The target is a YozE SAM-like domain-containing protein from Paenibacillaceae: MSFDDLLKELQGQKTVEEDPNDVSLDKLFNESFMSQHSSFKSFAEFLEKGNFQAQTHEEINNLHGELFDRHANRETGFDSWQSMLDAATKAYEGK

The starting design is an 84-residue minibinder: SSRVRLTKRQKKDLKRIIRERRREVKAKLKEYKADPNASELDIDSMLTILKRLKLLMKRINKGKPVDVNFLAHLFSSIKEILAQ

A model of the two together, with the target as the first chain:
């Protein structure tokens, strides 16, 4: 089966919800934070721009590395994913 | 959400396709690295593609849902770079 046939098959399938036990990065990287630090209104848009697939801290941490750090630096101005995560966490906790 | 679960057959087919494309991109990367006139942007693109294929394979092996938009964008990038 070719990739094009496989993709068409997958595009016709029912999508699945994220794991409810995972911390929602969309809540941590809220609209206020994303608008202040990037051209995006949501974390989902930030991920989509870089073609990353992740919904949780664990999934992002598994993508941690040069590629994701460069994406964060390019799109937000933070030096790395970790610095972006630290800033969002501090803002979320500090209210 | 654009995430879908893979059937056993879909996993098998996608893994085969990933291995084939990874092999082709590695061969092209080797060719470009040996050419003093090769585009650095294209080399960066191939390195990015290889990292994304590795991450995709890990996600498939863990049995997790995959993002259809991510697949489409990744394989479009592969098609473009291999056409050069």
């Amino acid at each position: 089966m070719s990739f094009d046939d496989l993709l068409k098959e997958l595009q016709g399938q029912k999508t699945v919800e994220e794991d409810p036990n995972d911390v929602s990065l969309d809540k941590l990287f809220n609209e206020s934070f994303m608008s202040q630090h990037s051209s995006f209104k949501s974390f989902a848009e930030f991920l989509e721009k870089g073609n990353f697939q992740a919904q949780t801290h664990e999934e992002i941490n598994n993508l941690h590395g040069e590629l994701f750090d460069r994406h964060a630096n390019r799109e937000t101005g933070f030096d790395s994913w970790q610095s972006m995560l630290d800033a969002a966490t501090k803002a979320y906790e500090g209210k | 959400s654009s995430r879908v679960r893979l059937t056993k057959r879909q996993k098998k087919d996608l893994k085969r396709i990933i291995r084939e494309r990874r092999r082709e991109v590695k061969a092209k990367l080797k060719e470009y690295k040996a050419d003093p006139n090769a585009s650095e942007l294209d080399i960066d693109s191939m390195l990015t593609i290889l990292k994304r294929l590795k991450l995709l394979m890990k996600r498939i092996n863990k049995g997790k849902p995959v993002d259809v938009n991510f697949l489409a964008h990744l394989f479009s990038s592969i098609k473009e770079i291999l056409a050069q």

The site has two main parts. Near the target's N-terminus, F3, L6, L7 and L10 form a hydrophobic patch that meets the binder's first and third helices, while the binder's opening loop pairs backbone to backbone with target V16. Further along the target, a loop carrying N51, F52 and Q53 meets the binder's second and third helices.

Every structure and binding outcome here is computed, with no experimental measurement behind it. Each round mutates the running best, initially the starting design.

## Round 1: positions 17 and 52

The mutations are I to H at position 17, which rests against target F3, and R to S at position 52, which touches target N51 and hydrogen-bonds to the G50 backbone. Predicted affinity increases sharply, and both are carried forward. H17 keeps the F3 contact and bonds to the backbone of target M1 and F3, while S52 bonds to the N51 backbone. A small side chain may fit that loop better, but either mutation could be responsible.

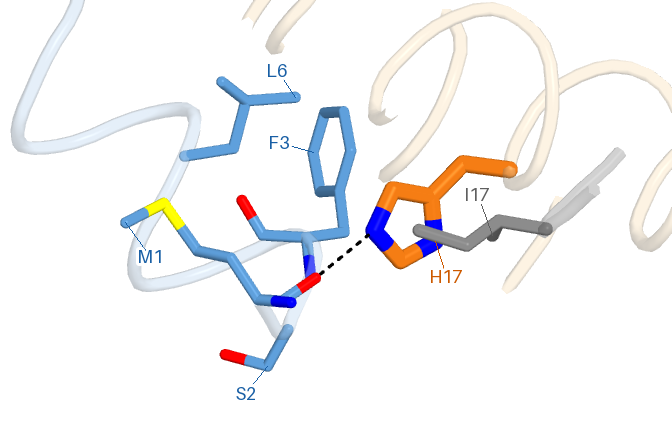
I to H at position 17 beside target M1, S2, F3 and L6, with the old side chain gray, the new one orange and target residues blue. Only one of the repeated predictions is pictured each time, with dashes for its possible hydrogen bonds; the discussion ignores those that don't recur across predictions.

## Round 2: positions 16 and 68

R to F at position 16 replaces a hydrogen-bond partner of the target's M1 backbone, and V to H at position 68 alters a contact with target L10 and Q11. The pair is predicted to be neutral and is not kept. F16 has no stable partner and H68 covers the same residues as valine, so the arginine's bond appears dispensable.

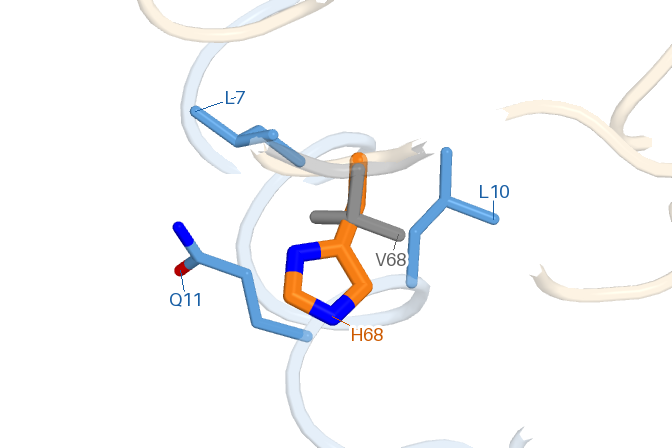
V to H at position 68, with target L7, L10 and Q11.

## Round 3: positions 2 and 72

Next come S to N at position 2, which grazes target T15, and A to G at position 72, which sits against target L7. The design ranks about level, and the running best stands. N2 still grazes T15, while G72 nearly loses L7, suggesting that alanine's methyl group contributes little.

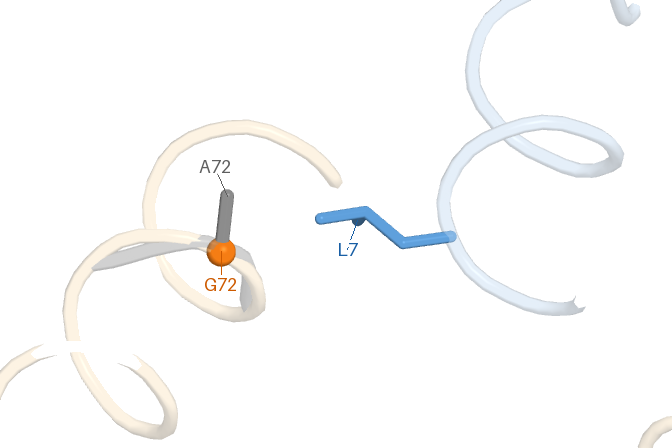
A to G at position 72, beside target L7.

## Round 4: positions 71 and 73

The binder's third helix takes L to M at position 71, against target F3, and H to E at position 73, which touches target K49 and bonds to N51 and the E48 backbone. This variant comes out far behind in the prediction. M71 keeps F3 and adds target L10, but E73 has no lasting contact. Lost hydrogen bonds and repulsion from E48 are the likelier causes.

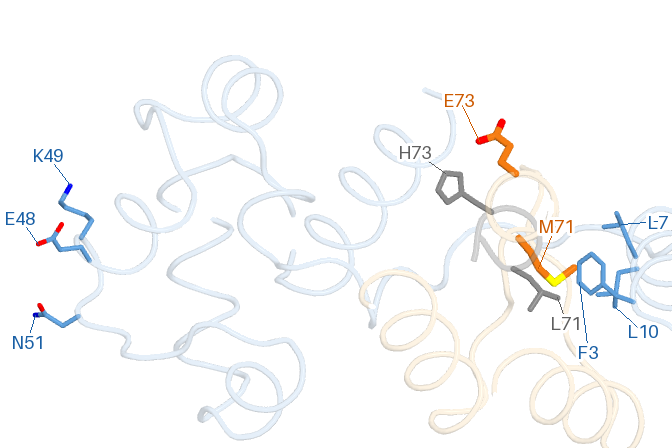
L to M at position 71 and H to E at position 73, with target F3, L10, E48, K49 and N51.

## Round 5: positions 75 and 77

F to Y at position 75 changes a ring lying on target F3, and S to L at position 77 replaces a hydroxyl bonded to target N51. The result is expected to be a much weaker binder. Y75 still meets F3, whereas L77 disengages. Losing the N51 bond could explain this, although burying tyrosine's hydroxyl might also cost something.

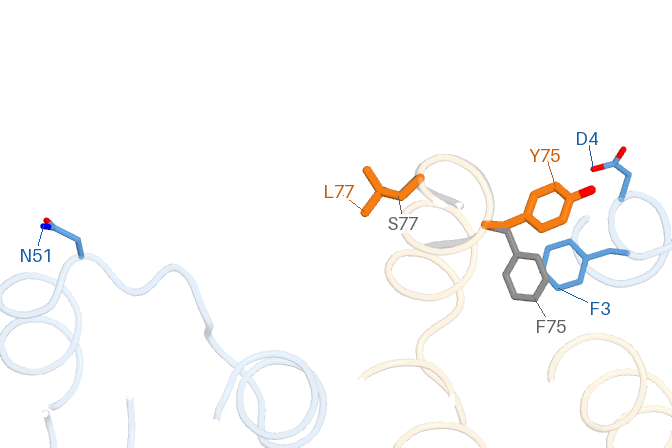
F to Y at position 75 and S to L at position 77, with target F3, D4 and N51.

## Round 6: positions 51 and 71

This round combines K to V at position 51, which brushes target N62 and L67, with L to E at position 71, a partner of target F3. It ranks far worse. V51 only skims target L63, and E71 makes glancing contact with target F3, L10 and Q53. A carboxylate probably pays heavily to shed water beside the hydrophobic patch.

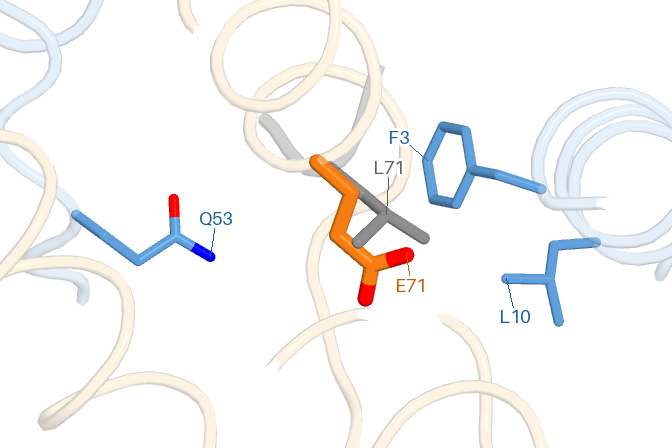
L to E at position 71, with target F3, L10 and Q53.

## Round 7: positions 6 and 44

L to F at position 6 enlarges a neighbor of target L10. D to Y at position 44 replaces an acid that touches target L67 and forms salt bridges with R70 and R74. Together they are predicted to be strongly deleterious. F6 retains L10 and Y44 lies against L67 and R70, but that packing seemingly cannot replace the salt bridges.

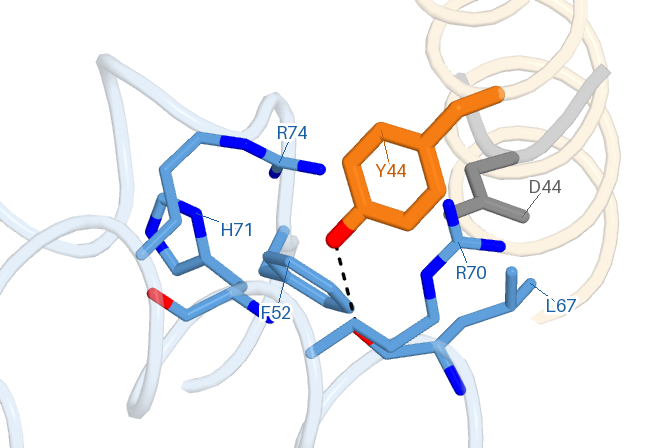
D to Y at position 44, with target L67, R70 and R74.

## Round 8: positions 17 and 49

H to I at position 17 reverts the residue bonded to the target's M1 and F3 backbone, alongside I to M at position 49, which contacts target N51. Predicted affinity is essentially unchanged, and neither is adopted. I17 keeps only F3, and M49 hardly reaches N51. The histidine's bonds look optional, which points indirectly to S52 for the earlier gain.

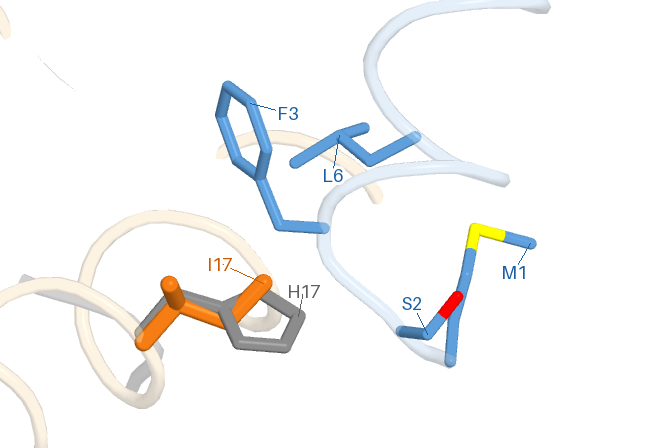
H to I at position 17, with target M1, S2, F3 and L6.

## Round 9: positions 17 and 48

Here H to S at position 17, facing the target's first three residues, accompanies T to Y at position 48, against target N51 and F52. Predicted affinity decreases steeply. S17 retains only F3. Y48 meets target F52 and L63 and bonds to the Q53 backbone, but both it and binder I49 lose N51. The bulky ring may unseat the second helix, though serine could share the blame.

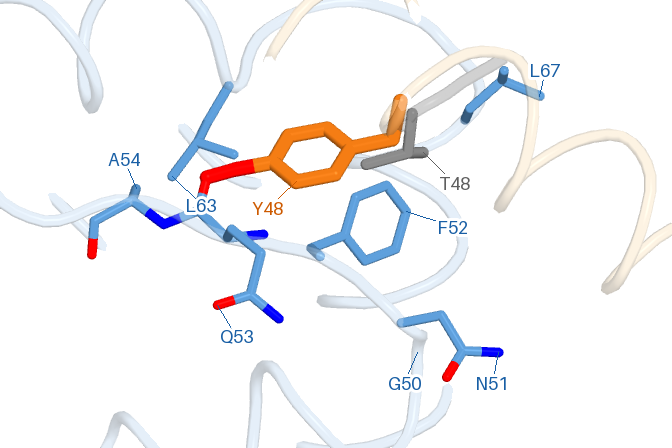
T to Y at position 48, with target N51, F52, Q53 and L63.

## Round 10: positions 10 and 17

Q to N at position 10 shortens a side chain contacting target L6, E9, L10 and Q13, while H to V at position 17 again changes the partner of the target's N-terminus. The prediction is about even, leaving the running best in place. N10 preserves the hydrogen bonds to E9 and Q13, and V17 still touches target F3, which apparently suffices.

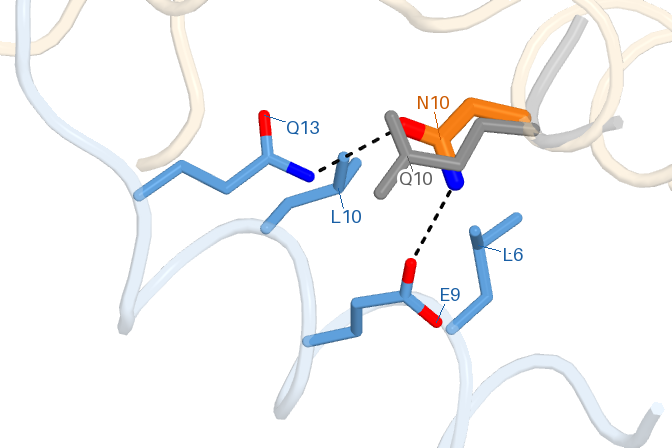
Q to N at position 10, with target L6, E9, L10 and Q13.

## Round 11: positions 44 and 70

D to L at position 44 replaces the acid paired with target R70 and R74, and F to I at position 70 replaces a ring spanning target N51, F52 and Q53. The design ranks much worse. L44 holds only target L67, and I70 makes no persistent contact. Either the missing charge or the missing aromatic surface could account for it.

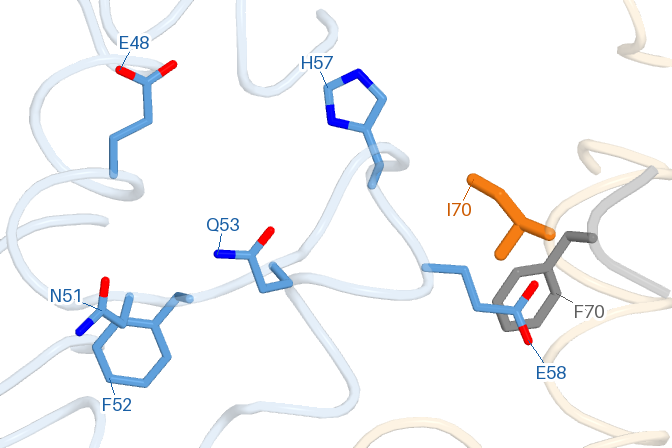
F to I at position 70, with target N51, F52 and Q53.

## Round 12: positions 4 and 45

V to I at position 4 extends a loop residue touching target L10, Q13 and T15, and S to T at position 45 changes one with no regular target partner. The pair comes out ahead in the prediction and joins the running best. I4 keeps L10 and T15, and T45 just reaches target N51. Binder E40 now engages target R70 and R74, and binder D44 adds packing against R74, so the second helix may be better seated.

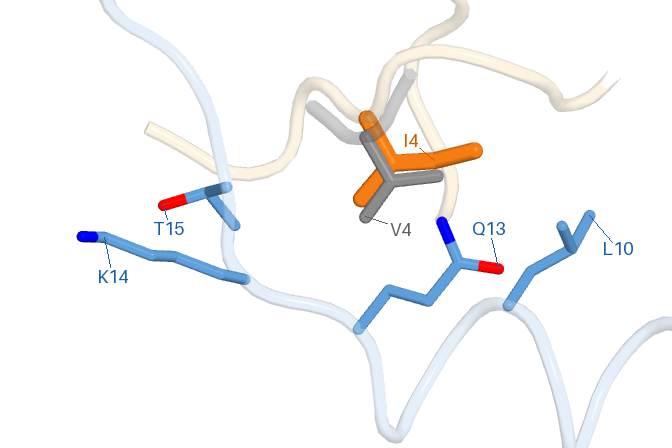
V to I at position 4, with target L10, Q13, K14 and T15.

## Round 13: positions 49 and 69

The mutations are I to N at position 49, against target N51, and N to R at position 69, lightly touching target E48. A far weaker binder is expected. N49 hydrogen-bonds to N51 and R69 forms a salt bridge with E48, yet binder E40 loses target R70 and R74. The new polar pairs may not repay their desolvation and that loss.

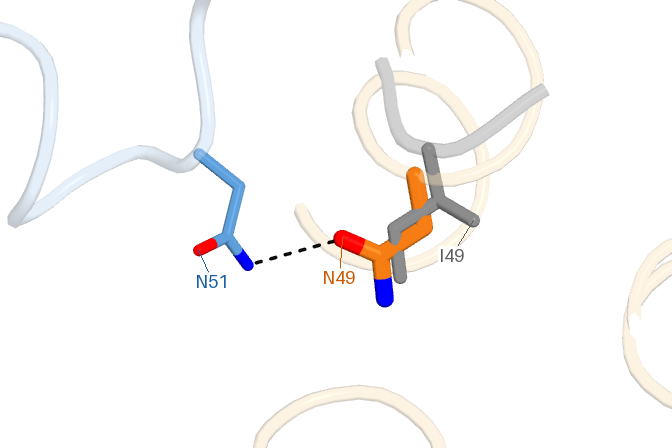
I to N at position 49, beside target N51.

## Round 14: positions 3 and 56

R to L at position 3 changes a residue that pairs with the target's V16 backbone, touches E18 and bridges to D22. It comes with L to T at position 56, which grazes target Q53. The combination is predicted to be neutral and is set aside. L3 loses D22 but keeps V16 and E18, and T56 drops out of contact. Backbone pairing probably matters more here than charge.

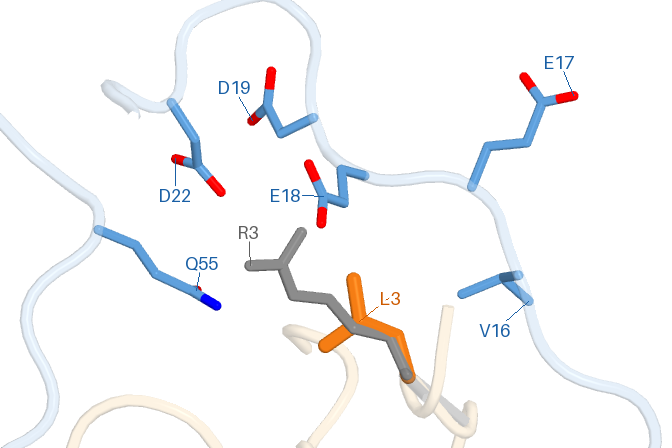
R to L at position 3, with target V16, E18 and D22.

## Round 15: positions 73 and 74

H to Q at position 73 swaps the ring engaging target E48, K49 and N51, and L to S at position 74 shrinks another N51 neighbor. This falls far behind in the prediction. Q73 retains only packing with E48, and S74 scarcely meets N51 or target Q53. A loosened hold on N51 is a plausible cause.

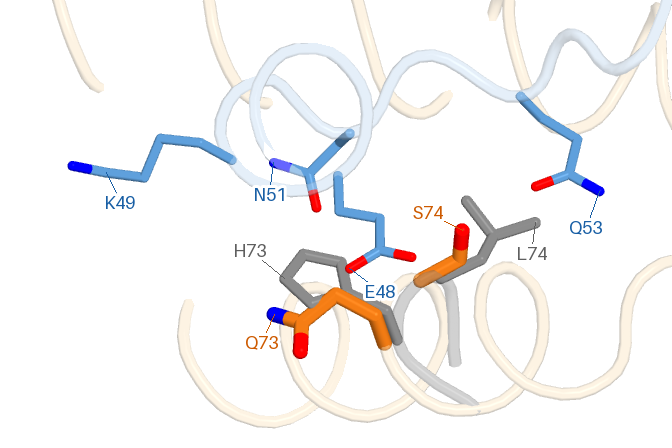
H to Q at position 73 and L to S at position 74, with target E48, K49, N51 and Q53.

## Round 16: positions 41 and 44

L to D at position 41, which leans on target R74, is paired with D to W at position 44, which bridges target R70 and R74. The variant ranks worse. D41 takes over both salt bridges and W44 lies along target E66, L67 and R70, but binder E40 loses its contacts. The relocated acid may compensate partly, since the drop is smaller than in the other rounds replacing D44.

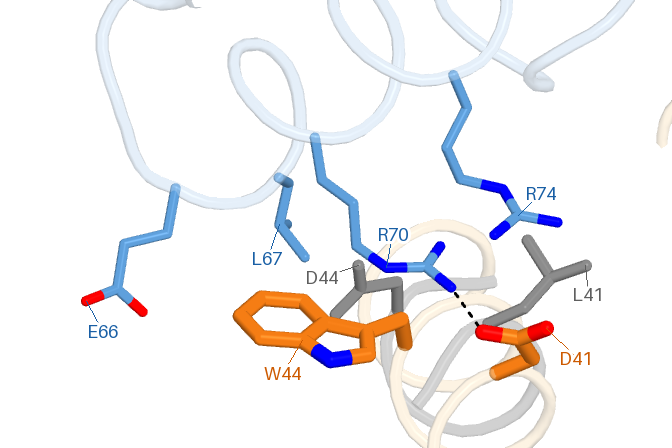
L to D at position 41 and D to W at position 44, with target E66, L67, R70 and R74.

## Round 17: positions 4 and 17

Two starting residues return: I to V at position 4, beside target L10 and T15, and H to I at position 17, beside target M1, S2 and F3. Predicted affinity holds about steady, so the running best stays. V4 regains target Q13, and I17 keeps only F3. This hints that T45 mattered more than I4 in round 12, though neither is tested alone.

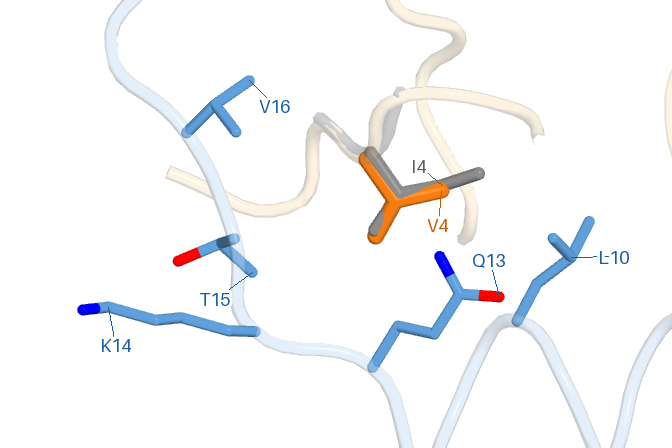
I to V at position 4, with target L10, Q13 and T15.

## The best design and what the target wants

The overall best comes from round 12 and carries H17, S52, I4 and T45. It ranks far better than the start, and its interface is predicted with confidence.

Its sequence is: SSRIRLTKRQKKDLKRHIRERRREVKAKLKEYKADPNASELDIDTMLTILKSLKLLMKRINKGKPVDVNFLAHLFSSIKEILAQ

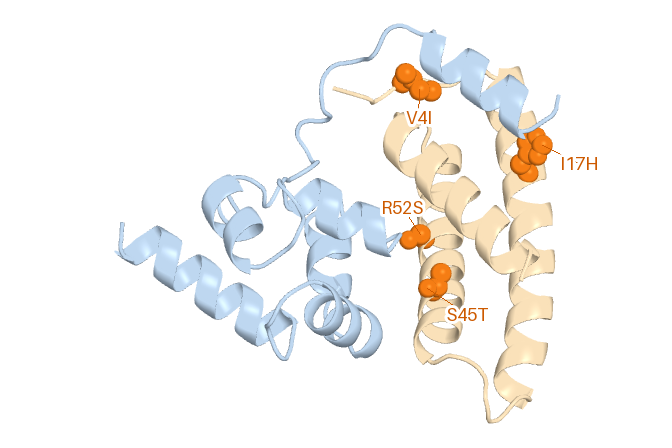
The whole final complex, with the target pale blue, the binder pale orange and side chains that differ from the start as orange spheres.

Because mutations come in pairs, preferences at single positions remain inferences. Above all, the predictions favor a close fit around target N51, F52 and Q53. The binder supplies small hydroxyl-bearing residues at 45, 48, 52 and 77, an aromatic ring at 70, a hydrogen-bonding histidine at 73, and hydrophobic side chains at 49 and 74.

They also favor an acid at binder position 44, supported by E40, facing target R70 and R74, and nonpolar binder L71 and F75 against target F3. The binder's opening loop appears to rely on backbone pairing with target V16, with valine or isoleucine at position 4. Binder positions 2, 3, 10, 16, 17, 56, 68 and 72 each tolerate some change.

The predictions disfavor designs that put acids at binder positions 71 or 73, add bulk at 48 or 77, make 49 or 74 polar, or remove the ring at 70 or the charge at 44, even when new contacts form in exchange.